Researcher: The target is a GyrI-like domain-containing protein.

Target sequence: MPQIIELPERPYVGVRRTITMTTFGLVADRIGEIIGWLAERGVPIAGAPFLRYESIDLAADRLVVQAGVPVPEPVEAEGDLFAATLPAGRYATVTHHGHPDELRHVIESLLKWGAEQGLEWDMTEKDGAEHWGCRLELFQTDPRVEPDPHNWDTDLQFRLA

Starting minibinder sequence: QLYKVSPKILSALRKLFPAKHFDYFLNLFQKFAEKNKDKGYSEDELVENFYNLAAWSLQFYYR

Folding the sequences together gives this model.
């Protein structure tokens, strides 16, 4: 069931790419690289890896998306990796327990629920594209520990205005 | 140029990655293995280290 929660600023290391609906691998395949990069430096992760959607332009088939790995404290990053923080604020949240092919419907349901509650998303529309302050998909299940995707937990966290 | 994948590695990769996208992950493994060829990894370690890196992206290849 969707909830509204208050979350603090959360530091992370990320990478940003402009992708299409068929090239998520350009950013998603970097999650393991970031985890490994942190491990080499003795930096523990502080939570689930995630995707952060900055902009969504479905008509142009263009999305600006980050892959991110939370850390306990800010770290100095290198190359195309960067250090940033997820903004503090109110978030509409829901946990999906199940196969990733269901996630589109879960997203649609959360957006519909927000509208029904009279909520405003931290999002602005410009030139046919949505620009989100913080729209997250968090991968709570380690696929190495639980290989059956029907048992995975994926959290959505969409920041409110 | 490309890392030569043994039958043991091939069998292990087939168990870990979805059949629909197997050729993609095999290619990605070969690139990973080539980059790490001088690190002295056994075949089991090479597969394990690759899976640790690649498993997190499975979310998107099951969609």

Modeller: Every complex here is a computed model, and every binding outcome is a prediction, not a measurement.

Researcher: In the first trial, is Y51T predicted to strengthen or weaken binding?

Modeller: Predicted to weaken it, so the starting design remains our reference, the best so far. Tyr51, on the binder's third helix, rests against target Arg144. Threonine is probably too short to do the same, but this variant cannot be placed reliably, so its contacts are uncertain.

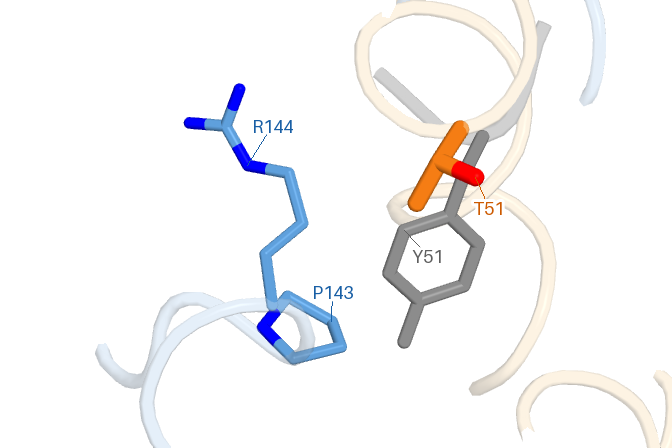
Y51T near target Pro143 and Arg144, with the old side chain gray, the new one orange and target residues blue. The close-ups each come from a single predicted structure, whose polar contacts are dashed; the text follows the consensus of the predictions, so the two can differ.

Researcher: What is the expected outcome of Q59M relative to the reference?

Modeller: Likely comparable, so it is not kept. Binder Gln59, also on the third helix, lies against target Phe139 and Trp152. Methionine keeps both and adds Pro143, while binder Phe60 trades target Phe24 for Ile31. A similarly long side chain seems to cover this aromatic patch about equally well.

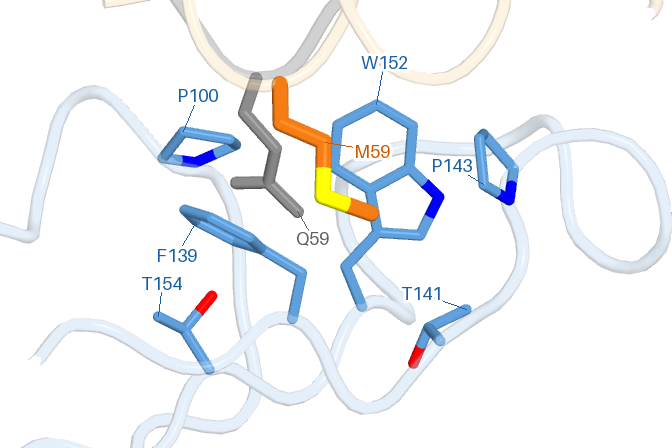
Q59M with target Phe139, Pro143 and Trp152.

Researcher: Say we engineer F60I into the binder. Gain, loss, or no real change?

Modeller: A large predicted gain, and this becomes the reference. Phe60, on the third helix, contacts target Phe24, Ala28, Leu51 and Phe139. Isoleucine keeps only Phe24 and Ala28, and binder Tyr61 now leans on target Asp29. A smaller, branched hydrophobic group may let the helix settle better, though the contacts alone do not explain so large a gain.

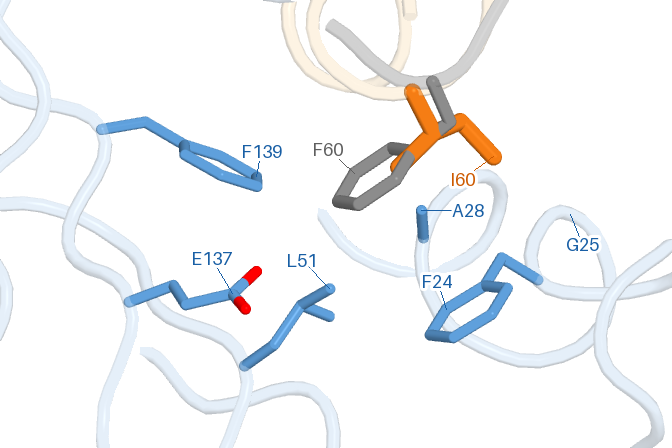
F60I with target Phe24, Ala28, Leu51 and Phe139.

Researcher: For R63I, in which direction does binding move, if at all?

Modeller: Sharply downward in the prediction, so arginine stays. At the binder's tail, Arg63 sits against target Pro100 and forms a salt bridge with Glu137. The variant has no dependable modelled arrangement, but isoleucine cannot pair with a carboxylate, which plausibly accounts for the loss.

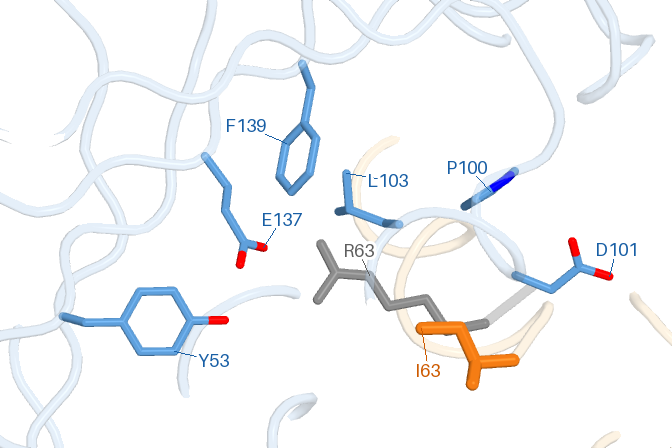
R63I with target Pro100 and Glu137.

Researcher: What's the effect of N49R on binding?

Modeller: Neutral, by prediction, and the reference stands. Neither asparagine nor arginine at this third-helix position makes a lasting contact with the target, so the added charge apparently finds no partner.

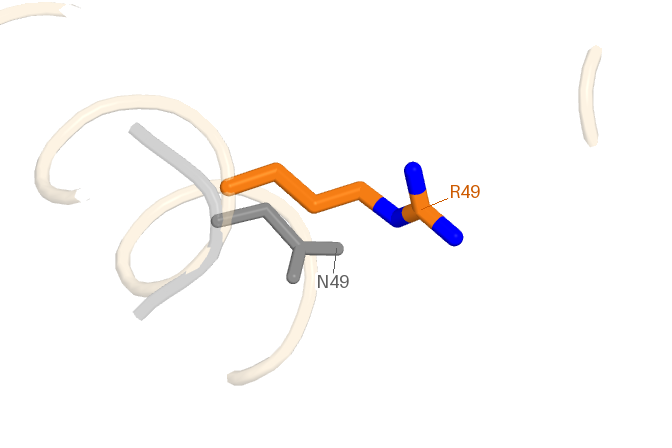
N49R, with no target residue near enough to be drawn.

Researcher: How does Q59G alter the way the binder recognises the target?

Modeller: Predicted recognition worsens greatly, and the replacement is dropped. In the current reference, Gln59 contacts target Phe139 and Trp152 and hydrogen-bonds to Thr154. Glycine only grazes those rings and Pro100. Binder Leu58 picks up Trp152, while binder Asn52 goes from hydrogen-bonding with target Arg144 to simply touching it. Removing the side chain probably leaves a gap, and glycine may also loosen the helix.

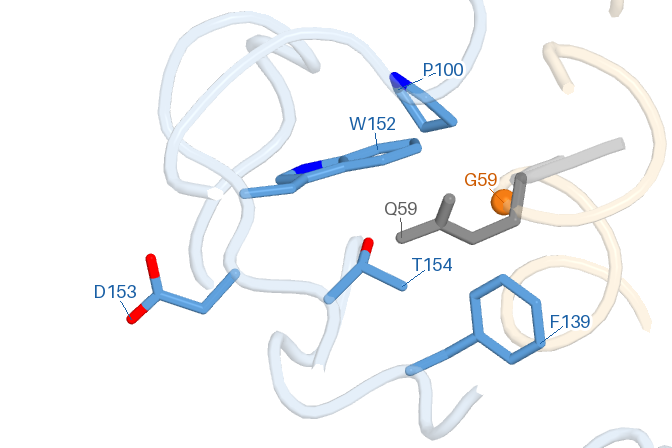
Q59G with target Pro100, Phe139, Trp152 and Thr154.

Researcher: Is the Y51R variant predicted to strengthen or weaken binding?

Modeller: Predicted to weaken it, so tyrosine stays. In this reference, Tyr51 lies against target Arg144 and hydrogen-bonds to the backbone of Pro143. Arginine still touches Arg144 and bonds to that residue's backbone instead. Binder Ser57 and Tyr61 lose their packing against target Ala28 and Asp29, respectively. An aromatic ring may suit Arg144 better than another positive charge does.

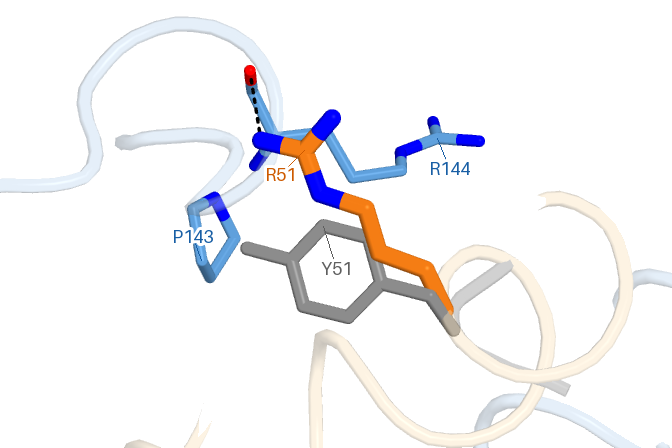
Y51R with target Pro143 and Arg144.

Researcher: How is S57D expected to compare with the reference?

Modeller: Likely severely impaired, so it is not carried forward. Ser57, on the third helix, touches target Ala28 and Asp29 and hydrogen-bonds to the latter. Aspartate bonds to the backbone of Asp29 but brings negative charges together, and binder Tyr61 loses both its hydrogen bond and its packing there. Repulsion is the likely cause.

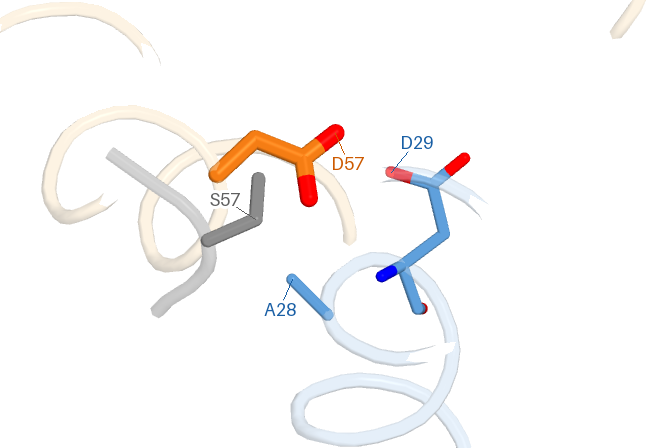
S57D with target Ala28 and Asp29.

Researcher: Suppose we introduce Y24K. Gain, loss, or no real change?

Modeller: A predicted loss, leaving the reference as it is. Tyr24, on the binder's second helix, hydrogen-bonds to target Asp29, and lysine makes a salt bridge instead. That looks favorable, so the contacts do not explain the result. Perhaps the rigid ring gives support that a flexible lysine cannot.

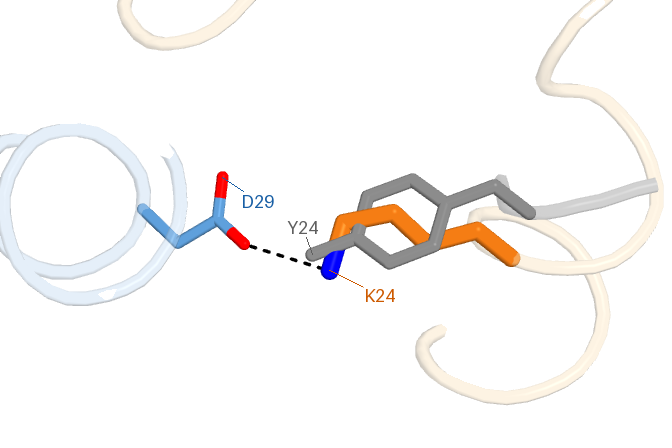
Y24K with target Asp29.

Researcher: Which way, if any, does Y51L shift binding?

Modeller: Downward: modelled binding deteriorates, and Tyr51 is retained. Leucine still meets target Arg144 but has no hydroxyl for the Pro143 backbone. Binder Leu16 and Leu58 gain contacts with target Pro147 and Pro143, respectively, without making up the difference. Taken with threonine and arginine, this suggests the site prefers tyrosine's combination of ring and hydroxyl.

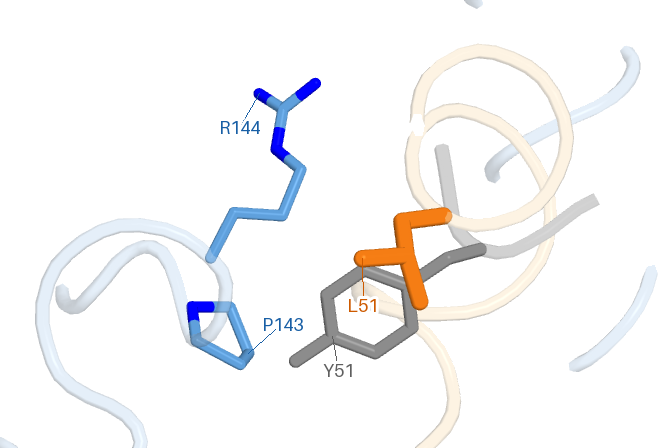
Y51L with target Pro143 and Arg144.

Researcher: What's the effect of L28K?

Modeller: Positive, in the prediction, so it joins F60I in the reference. Leu28, on the binder's second helix, hardly reaches target Asp29, whereas lysine forms a salt bridge with it. Unlike Y24K, this adds a charge pair without giving up an existing hydrogen bond, which may be why it helps.

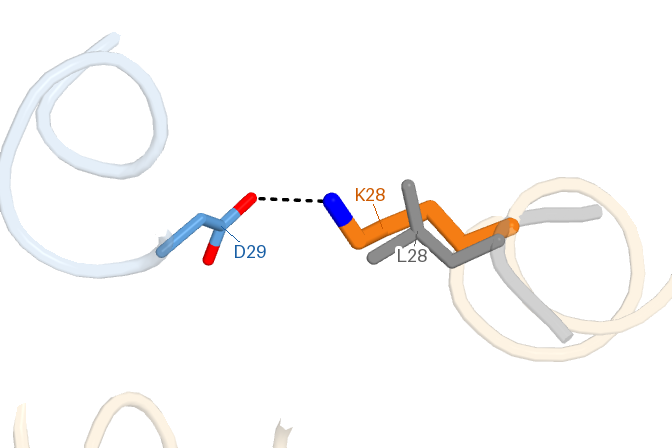
L28K with target Asp29.

Researcher: How does A55S affect recognition of the target?

Modeller: Predicted recognition is essentially unchanged, and alanine stays. Ala55, on the third helix, touches target Pro143 and Arg144; serine keeps only Pro143. Binder Trp56 exchanges target Phe139 and Thr141 for Ile45, binder Leu58 gains Pro143 and Trp152, and binder Tyr51 loses its backbone hydrogen bond. Serine seems small enough to fit, with these shifts roughly cancelling.

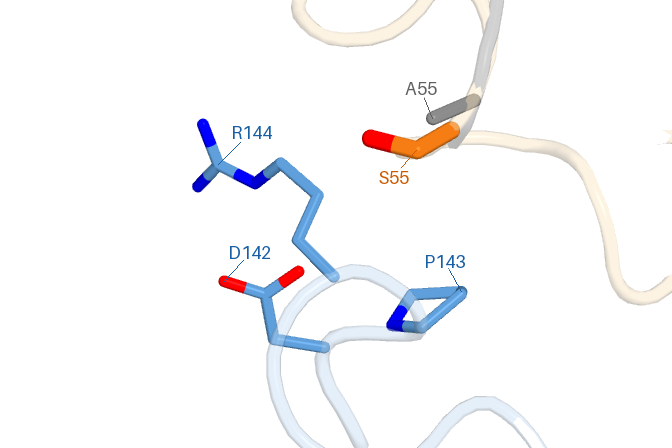
A55S with target Asp142, Pro143 and Arg144.

Researcher: Is Q59H predicted to strengthen or weaken binding?

Modeller: Predicted to strengthen it, and it enters the reference. Histidine keeps glutamine's contacts with target Phe139 and Trp152, adds Pro143, and hydrogen-bonds to the Thr141 backbone in place of Thr154. Binder Ile60 also reaches Phe139. Methionine adds Pro143 without benefit, so the advantage plausibly comes from a ring that can both pack and hydrogen-bond.

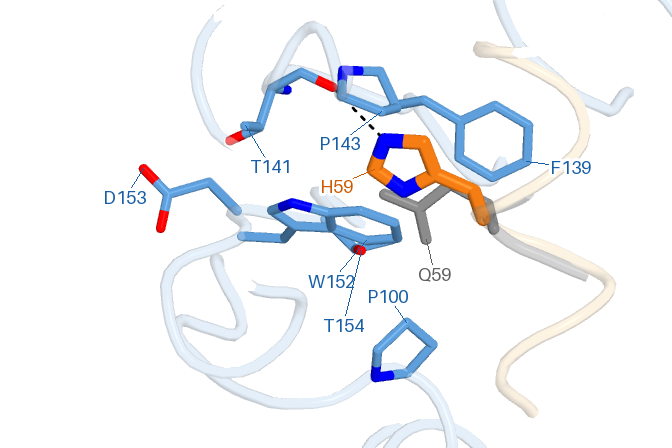
Q59H with target Phe139, Thr141, Pro143, Trp152 and Thr154.

Researcher: What is the expected outcome of H59V against that reference?

Modeller: Likely impaired, so histidine is kept. Valine holds on to target Phe139 but loses Pro143, Trp152 and the Thr141 hydrogen bond. Among other shifts, binder Ser57 gains a hydrogen bond to target Asp29, while binder Tyr51 loses its own to Pro143 and Ile60 leaves Phe139. Valine appears too short to span the patch, and it has no polar group to offer.

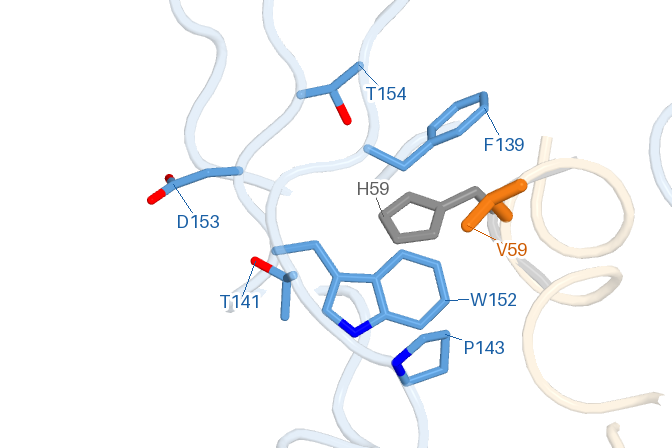
H59V with target Phe139, Thr141, Pro143 and Trp152.

Researcher: Say we put S57D into this reference, which now carries Lys28 and His59. Gain, loss, or no real change?

Modeller: A large predicted loss, so serine stays. Here Ser57 touches only target Ala28. Aspartate presses against Asp29, and binder Tyr61 again loses its hold on that residue. Since serine has no hydrogen bond to give up this time, the trial points more firmly to charge repulsion.

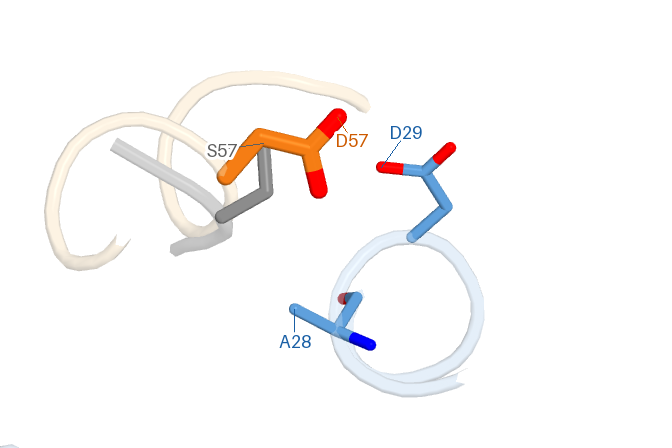
S57D with target Ala28 and Asp29.

Researcher: For A55L, what is the direction of any change?

Modeller: Downward for computed binding, and the reference holds. Ala55 now touches only target Arg144. Leucine reaches Pro143 as well, as does binder Leu58, but binder His59 loses its contact with that proline and Tyr51 loses its hydrogen bond to it. The bulkier side chain probably crowds its neighbors out of position.

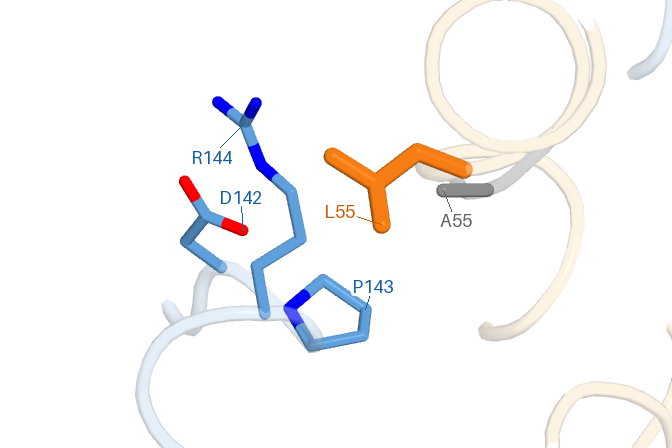
A55L with target Asp142, Pro143 and Arg144.

Researcher: And the effect of Y62R?

Modeller: Neutral, as modelled, so it is not adopted. Tyr62, at the end of the third helix, lies against target His99, Pro100, Pro149 and Trp152. Arginine retains only Pro149 and Trp152. Its flat, charged end may interact well enough with the tryptophan ring to offset what is lost.

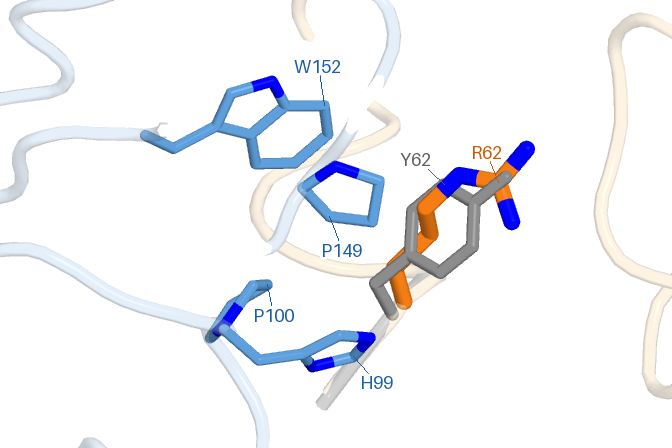
Y62R with target His99, Pro100, Pro149 and Trp152.

Researcher: How does K28R alter recognition?

Modeller: Predicted recognition stays about the same, and lysine remains. Arginine preserves the salt bridge to target Asp29 and also rests against it, while binder Leu58 gains target Pro143. The positive charge seems to matter more than which side chain supplies it.

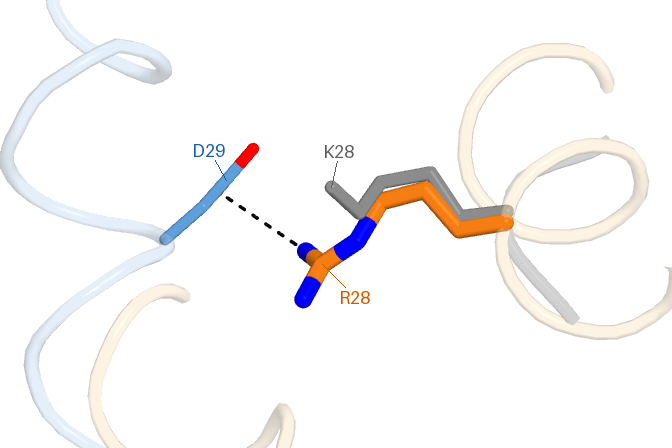
K28R with target Asp29.

Researcher: Which design is best overall?

Modeller: The one carrying F60I, L28K and Q59H. It is predicted to bind far better than the starting design, and its interface is modelled with confidence.

Final sequence: QLYKVSPKILSALRKLFPAKHFDYFLNKFQKFAEKNKDKGYSEDELVENFYNLAAWSLHIYYR

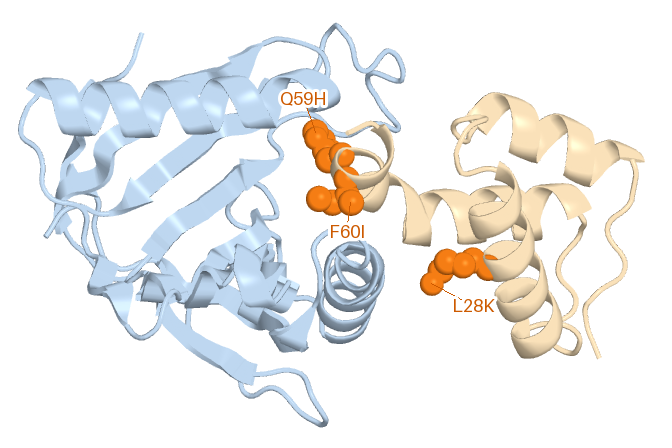
The whole final complex, with the target pale blue, the binder pale orange and the side chains that differ from the start as orange spheres.

Researcher: What does this target want from a binder?

Modeller: The predictions favor a helix with a hydrophobic center and well-matched polar groups around it. Binder Trp56 sits among target residues including Ile31, Ile35, Pro49 and Phe139, though no trial replaces it. Nearby, position 60 favors isoleucine over phenylalanine against target Phe24, Ala28, Leu51 and Phe139. Position 59 favors histidine, which covers target Phe139 and Trp152 while bonding to the Thr141 backbone.

Along the target's Pro143 and Arg144 loop, the models prefer tyrosine at binder position 51 and a small residue at 55. The target's acidic residues favor positive partners: binder Arg63 for Glu137, and lysine or arginine at 28 for Asp29, alongside hydrogen bonds from binder Tyr24 and Tyr61. Binder positions 49 and 62 tolerate arginine without benefit.

The predictions argue against aspartate at 57, glycine or valine at 59, a bulky residue at 55, and giving up Tyr51 or the charge of Arg63. They also disfavor trading Tyr24 for lysine, even though that creates a salt bridge.